# Exploring an antibody interface with an archaeal thioredoxin

Target, a thioredoxin from Archaea: MRGEPEKPSIWRDGEVVELNEANFDEAISKASKPVLIDFWAVWCPPCMVMSPIVEELARDYAGRAYFAKVNVDENQRLALRFRVMSIPSFLLFKDGRLIDRVVGAVGRGGLEAMLRRVL

Starting antibody Fv: VH: QVQLQQSGAEVKKPGSSVKVSCKASGGTFSRSLISWVRQAPGQGLEWMGGIVPILGTTNYAQKFQGRVTITADESTSTAYMELSSLRSEDTAVYYCAQIGLYQNYLLYWGKGTLVTVSS VL: SYVLTQPPSASGTPGQRVAISCSGSNSNIGSNGVHWYQQLPGAAPKLLIYSNNQRPSGVPDRFSGSNSGTSASLAISRLQSEDEADYYCAAFDHLLLIFVFGGGTKVTVL

In silico complex, binder last:
């Protein structure tokens, strides 16, 4: 059966995708791989330390996991929904469900330990 | 430097409620975690719950779920802790404490508010 | 009971070294580090050590912290009479989404 062409996925292997209140639910429901999401803010120095690490992981795990970020200043309802009490917070989703979180500048090793739980 | 000014001591009857205030000055109230910690006479420190004012995010220790409500008023830089259904074992000094949103330790402490619950 | 475990007391004479242990789990000390608070009689707690081994400005260098796995230790070298206080370890627990404390250690200077 032919219908309208499927809308391109927001997910791009090797890249950190920006999520917001408008695209979050569809993005998570359509993710065919585990998703690691960085909740951050521009005034958060440890978030800036972790940002290039997340970008590096996105490249190294291309094809195996998706990576995203959420700016909490611009997406306060998402932060409230997921009970973000500290930043950076890293939330791991699989099959549309939140399955793990870690808090703080845990470094590359901390995020890889998290990813190993689902890969 | 942050200063935390707490409301005065209170004497309450069992079954009633108490609401303790904590006014912050000299800091970044909205972008912080405001926590409430209590200490019964001769006992240790017990974290009750906290709020991130800019996000509205709250979390409570399981022991206090259903009895504690923590709120914040950003316009006055004041946090409140209300504990209901008071019992004699709720007699304690109640401290507020504050940290920045990207930190995970309690840096600034109020002087405490003694709440005595007696018949 | 407390999520983190500390001995209830420790003692030493002036000039000695006293160490206080703190035991937790991977979801608190192991992943998020440990912090130490000093509480002098009648006072609010004061941050003594943060992030395992960092001293805030104004804390003497005779206070030091260390950690291994899910355990941590506060050491007080060159013990002085003013060090007589209660000492608490604390950590964020990322599974419970709360801060957890040890039961406190009363340090007595003999």
């Amino acid at each position: 059966m032919r219908g309208e062409p499927e809308k391109p996925s927001i997910w791009r292997d090797g890249e950190v995708v920006e999520l917001n209140e408008a695209n979050f639910d569809e993005a998570i429901s359509k993710a065919s791989k585990p998703v690691l999401i960085d909740f951050w803010a521009v005034w958060c120095p440890p978030c800036m330390v972790m940002s290039p690490i997340v970008e590096e992981l996105a490249r190294d795990y291309a094809g195996r996991a998706y990576f995203a970020k959420v700016n909490v200043d611009e997406n306060q309802r998402l932060a409230l929904r997921f009970r973000v009490m500290s930043i950076p917070s890293f939330l791991l989703f699989k099959d549309g469900r939140l399955i793990d979180r870690v808090v703080g500048a845990v470094g590359r090793g901390g995020l890889e330990a998290m990813l190993r739980r689902v890969l | 430097q942050v200063q935390l000014q707490q409301s005065g001591a209170e004497v309450k009857k069992p079954g009633s409620s108490v609401k303790v205030s904590c006014k912050a000055s000299g800091g970044t109230f909205s972008r912080s975690l405001i926590s409430w910690v209590r200490q019964a006479p001769g006992q240790g420190l017990e974290w009750m719950g906290g709020i991130v004012p800019i996000l509205g995010t709250t979390n409570y220790a399981q022991k206090f779920q259903g009895r504690v409500t923590i709120t914040a008023d950003e316009s006055t830089s004041t946090a409140y802790m209300e504990l209901s259904s008071l019992r004699s074992e709720d007699t304690a000094v109640y401290y507020c404490a504050q940290i920045g949103l990207y930190q995970n330790y309690l840096l600034y402490w109020g002087k405490g508010t003694l709440v005595t619950v007696s018949s | 009971s407390y999520v983190l475990t500390q001995p209830p007391s420790a003692s030493g004479t002036p000039g000695q070294r006293v160490a206080i242990s703190c035991s937790g789990s991977n979801s608190n000390i192991g992943s998020n580090g440990v912090h130490w608070y000093q509480q002098l009689p009648g006072a609010a707690p004061k941050l003594l050590i943060y992030s395992n081994n960092q001293r805030p400005s104004g804390v003497p260098d005779r206070f030091s912290g260390s950690n291994s796995g899910t355990s941590a230790s506060l050491a007080i070298s060159r013990l002085q009479s003013e060090d007589e206080a209660d000492y608490y370890c604390a950590a964020f627990d990322h599974l419970l989404l709360i801060f957890v404390f040890g039961g406190g250690t009363k340090v007595t200077v003999l």

The site on the target includes the stretch from W43 to P46, V72 and D73 with the helix that follows, the loop from R83 to I87, and the strand from R101 to V103.

Antibody residues carry a VH or VL label, and all others belong to the target. Numbering is sequential along each chain. Every structure here is modelled, and every effect on binding is predicted from those models rather than measured. Each mutant is compared with the parent sequence, the best design so far.

## 1. VL F92Y

Problem: VL F92, in CDR-L3, rests against target V103. What does adding a hydroxyl to its ring do?

Solution: The mutant scores about level with the parent sequence, which stays. Tyrosine also meets V103, so the shared ring probably provides the contact.

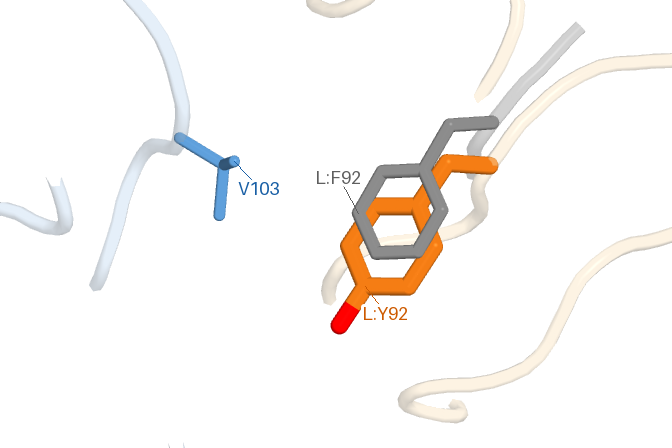
VL F92Y beside target V103, with the old side chain gray, the new one orange and the target's residues blue. Dashes in these pictures mark polar contacts in a single prediction; some don't hold up in repeat predictions, and the text doesn't count them.

## 2. VH L55F

Problem: VH L55, in CDR-H2, lies against target V72 and A79. How does an aromatic ring fare here?

Solution: It far outperforms leucine in silico, and the mutant becomes the parent sequence. Phenylalanine keeps those neighbours and also reaches Q76 and V84, suggesting that its broad ring fills this mostly nonpolar patch more completely.

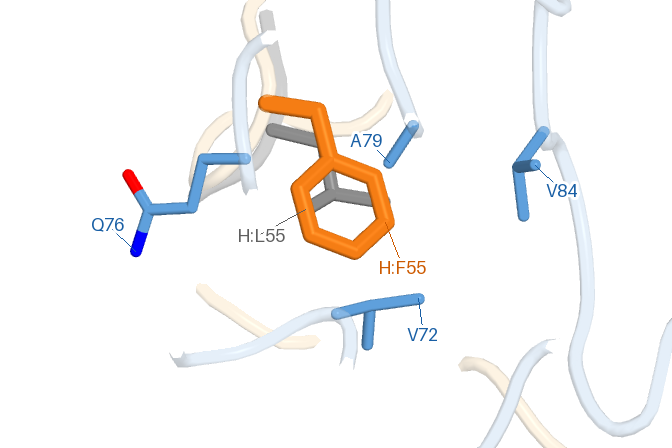
VH L55F with target V72, Q76, A79 and V84.

## 3. VH G50Q

Problem: VH G50, in CDR-H2, only grazes target M85. What happens when it gains a long, polar side chain?

Solution: The mutant scores below the parent sequence and is dropped. Glutamine does press against M85, but crowding or burial of its amide may cost more than the contact returns.

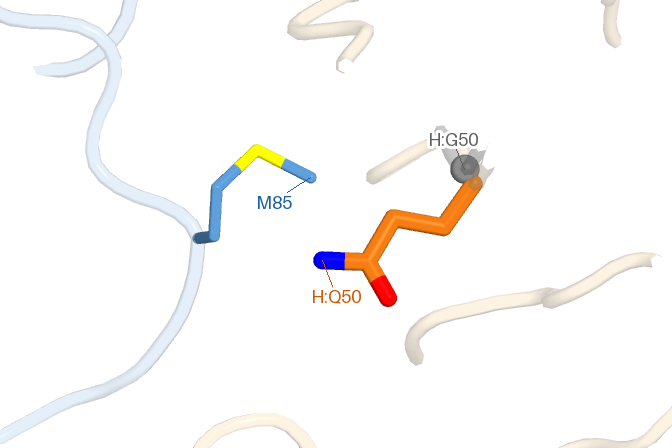
VH G50Q with target M85.

## 4. VH I54M + VH T57V

Problem: In CDR-H2, VH I54 contacts target Q76, while VH T57 lies against R83 and M85. What follows from making the first more flexible and the second nonpolar?

Solution: The pair scores above the parent sequence and is carried forward. Methionine extends to W43 and D73, valine adds L80, and the VH T58 backbone gains a hydrogen bond to R83. Wider packing may explain the gain, though neither replacement can be credited alone.

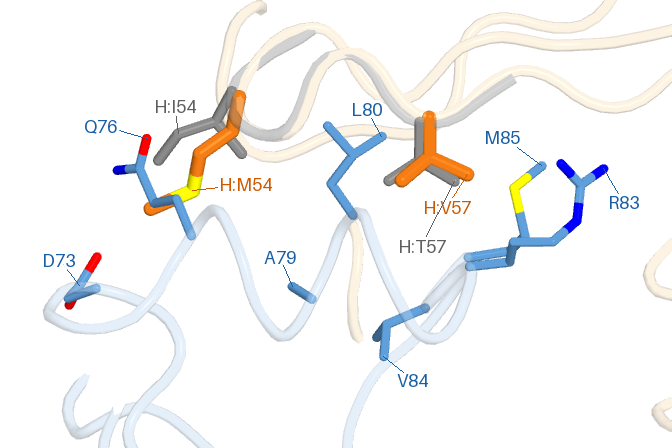
VH I54M + VH T57V with target D73, Q76, L80, R83 and M85.

## 5. VH V52G + VH Y102R

Problem: VH V52, in CDR-H2, touches target M85, and VH Y102, in CDR-H3, covers W43, C44, P45, P46 and I87. How does the interface respond to glycine and arginine?

Solution: This mutant scores far below the parent sequence and is discarded. No reliable pose emerges, so its contacts are unknown. Glycine could leave a gap and arginine could put charge on a nonpolar surface, and either might be responsible.

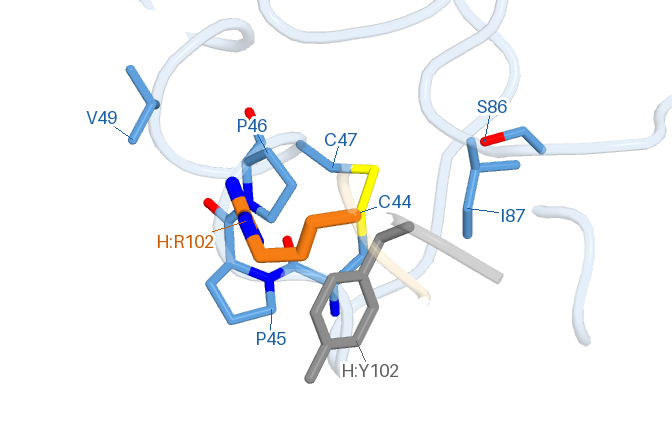
VH Y102R, laid onto the parent's pose, with target C44, P45, P46, S86 and I87.

## 6. VL N32R

Problem: VL N32, in CDR-L1, just brushes target V103. Does arginine's longer reach matter?

Solution: The result is roughly a tie, so asparagine stays. Arginine contacts V103 and G104 and hydrogen-bonds to the V103 backbone, but VH N59 loses its hydrogen bond to R83. The changes may cancel.

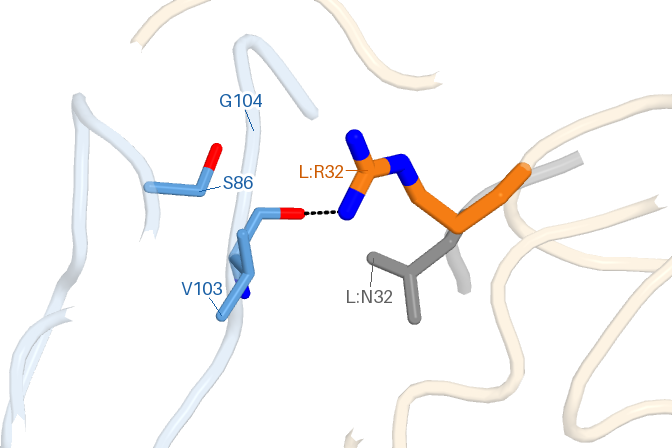
VL N32R with target S86, V103 and G104.

## 7. VH V52Y

Problem: VH V52 sets a small, branched side chain against target M85. What does a large aromatic one do?

Solution: Tyrosine underperforms by a wide margin in silico and is not kept. The antibody cannot be placed with confidence. Along with the glycine mutant, this hints at a space suited to valine's size, although that mutant carried a second replacement.

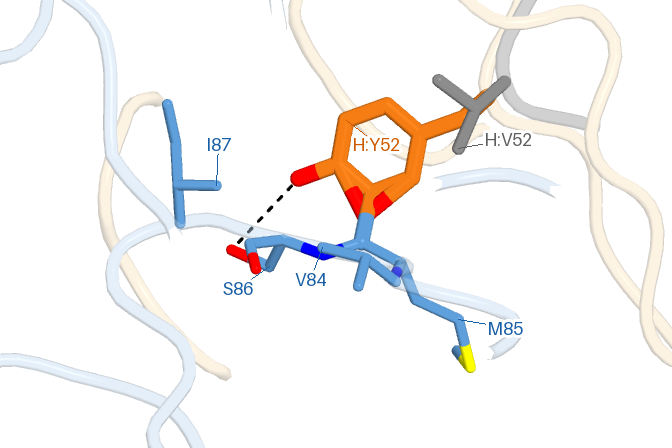
VH V52Y with target V84, M85, S86 and I87.

## 8. VH G56F + VH L101V

Problem: VH G56, in CDR-H2, skims target L80. VH L101, in CDR-H3, nestles among W43, S86 and I87, its backbone hydrogen-bonded to S86 and I87. What comes of enlarging one residue and shortening the other?

Solution: The pair scores far below the parent sequence, which stands. Phenylalanine still only skims L80, while valine retains just the W43 contact and the backbone bond to S86.

Elsewhere, VH L33, VH Y102 and VH Q103 gain contacts, but VH F55 loses V84, VH V57 loses M85, and VH N59 loses its bond to R83. Poorer seating of CDR-H3 or lost glycine flexibility in CDR-H2 could underlie this shift.

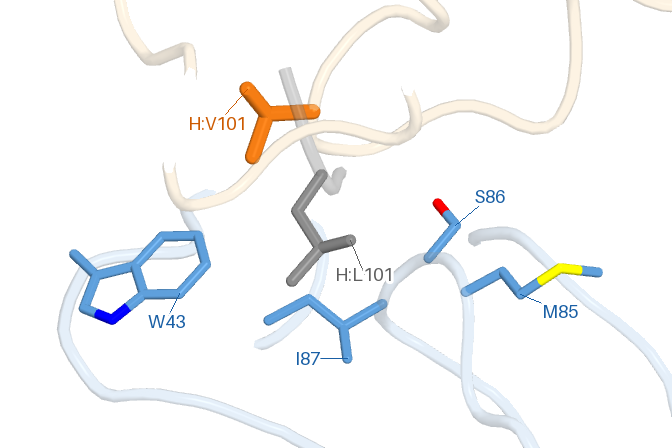
VH L101V with target W43, M85, S86 and I87.

## 9. VH V57I

Problem: VH V57 sits against target L80, R83 and M85. What difference does one more carbon make?

Solution: The mutant underperforms heavily in silico, so valine remains. Isoleucine keeps these contacts and adds V84, which VH F55 no longer reaches. Crowding is possible, but so small a rearrangement hardly explains the size of the drop.

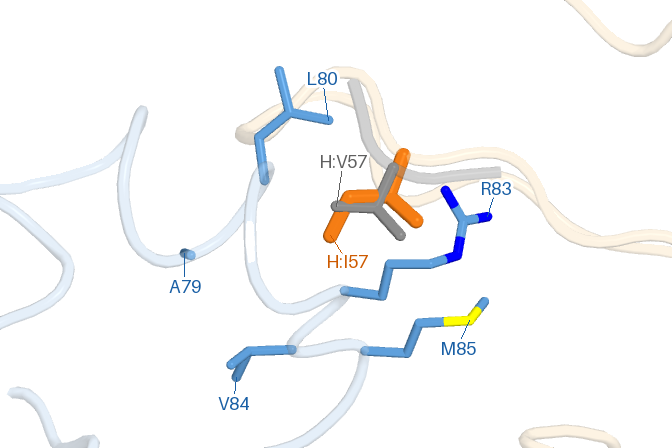
VH V57I with target A79, L80, R83, V84 and M85.

## 10. VH L106I + VL F99Y

Problem: Neither VH L106, in CDR-H3, nor VL F99, in CDR-L3, touches the target consistently. How do conservative replacements at both positions fare?

Solution: Together they outperform the parent sequence in silico, and both are kept. Neither new residue makes lasting contact with the target, but VH L33 now leans on M85. An indirect adjustment of the loops is plausible, with each replacement's share unknown.

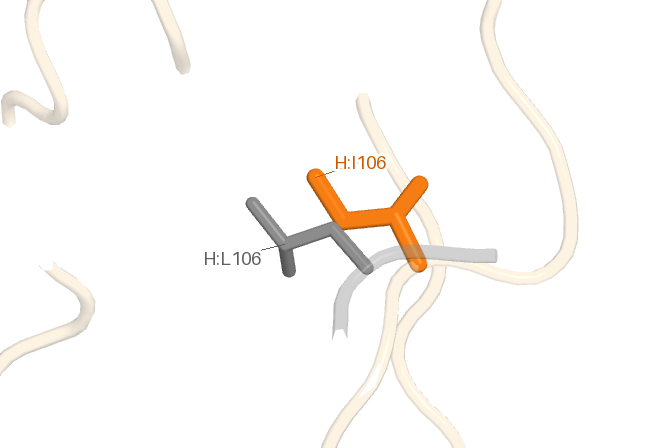
VH L106I, with no target residue near enough to be drawn.

## 11. VH N59E + VH L101Q

Problem: VH N59, in CDR-H2, hydrogen-bonds to target R83 and touches M85, while VH L101 lies among W43, S86 and I87. What happens with an acid at the first position and an amide at the second?

Solution: The mutant scores far below the parent sequence and is set aside. It yields no trustworthy pose. Glutamate could in principle pair with R83, but burying its charge, or putting polar glutamine in leucine's mostly nonpolar niche, may be too costly.

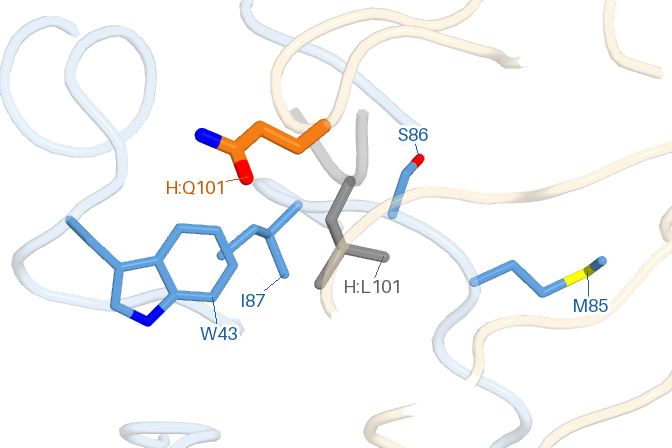
VH L101Q with target W43, M85, S86 and I87.

## 12. VH L33S + VH M54I

Problem: VH L33, in CDR-H1, contacts target M85, and VH M54 spans W43, D73 and Q76. What is the effect of introducing serine while restoring the original isoleucine?

Solution: In silico, the pair greatly underperforms the parent sequence and is dropped. Serine scarcely reaches M85, and isoleucine leaves W43 and only brushes D73 and Q76. Thinner packing is the likely cause, though it cannot be assigned to one position.

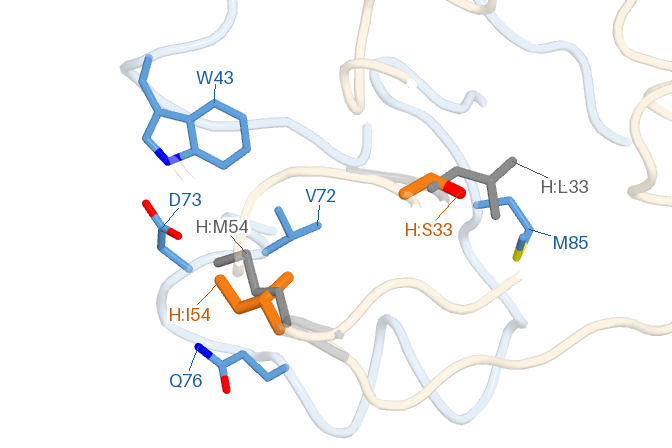
VH L33S + VH M54I with target W43, V72, D73, Q76 and M85.

## 13. VH M54N + VH Y102I

Problem: VH M54 touches target W43, D73 and Q76, while VH Y102 covers W43 through P46 and I87. How do asparagine and isoleucine compare?

Solution: They score far below the parent sequence, and neither is retained. Asparagine trades methionine's packing for a hydrogen bond to Q76, and isoleucine holds C44, P46 and I87 but loses W43 and P45. VH L101 gains M85, apparently too little to offset the lost coverage.

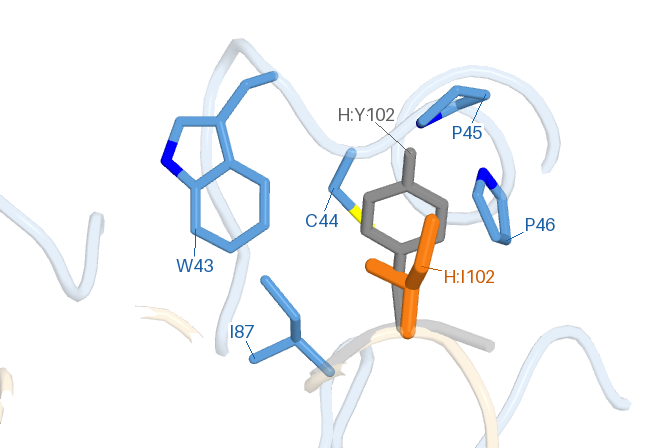
VH Y102I with target W43, C44, P45, P46 and I87.

## 14. VL H94F

Problem: VL H94, in CDR-L3, rests on target V102 and V103. Does a nonpolar ring change anything?

Solution: The mutant scores about the same, leaving the parent sequence in place. Phenylalanine also reaches R101, but extra contact along this strand seems to add little.

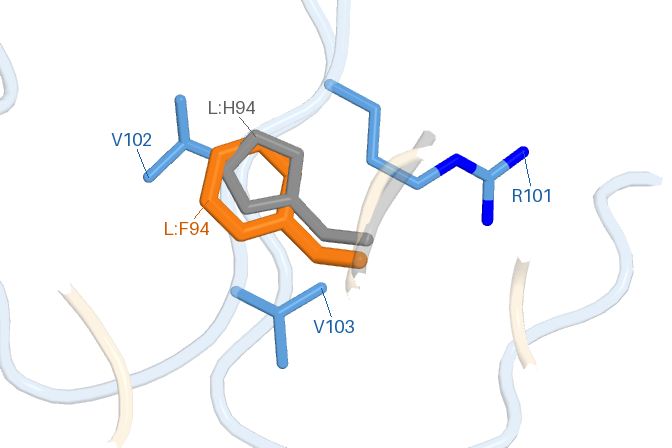
VL H94F with target R101, V102 and V103.

## The final design and its lessons

The best design is mutant 10, which scores far above the start and has a confidently predicted interface. It carries VH I54M + VH L55F + VH T57V + VH L106I + VL F99Y.

Final sequence: VH: QVQLQQSGAEVKKPGSSVKVSCKASGGTFSRSLISWVRQAPGQGLEWMGGIVPMFGVTNYAQKFQGRVTITADESTSTAYMELSSLRSEDTAVYYCAQIGLYQNYILYWGKGTLVTVSS VL: SYVLTQPPSASGTPGQRVAISCSGSNSNIGSNGVHWYQQLPGAAPKLLIYSNNQRPSGVPDRFSGSNSGTSASLAISRLQSEDEADYYCAAFDHLLLIYVFGGGTKVTVL

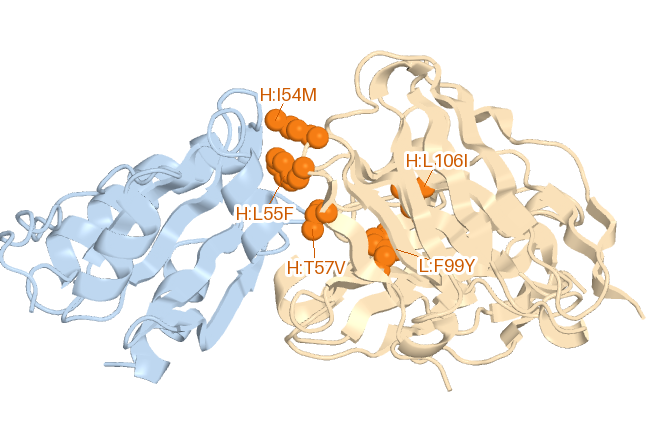
The final complex, with the target pale blue, the antibody pale orange and side chains that differ from the start as orange spheres.

The predictions favor closely fitted, largely nonpolar contact led by VH. The clearest single gain is an aromatic ring at VH 55, against target V72, Q76 and A79. Paired replacements also support flexible methionine at VH 54, leucine at VH 101 and tyrosine at VH 102, all around target W43. Near target M85, the favored arrangement has valines at VH 52 and VH 57, leucine at VH 33, and VH N59 hydrogen-bonded to R83.

They argue against added bulk at VH 50, VH 52 and VH 57, and against combinations that shorten the side chains around W43 or make them more polar. The VL replacements facing the target strand are roughly neutral, whereas conservative changes outside the interface can improve predicted binding.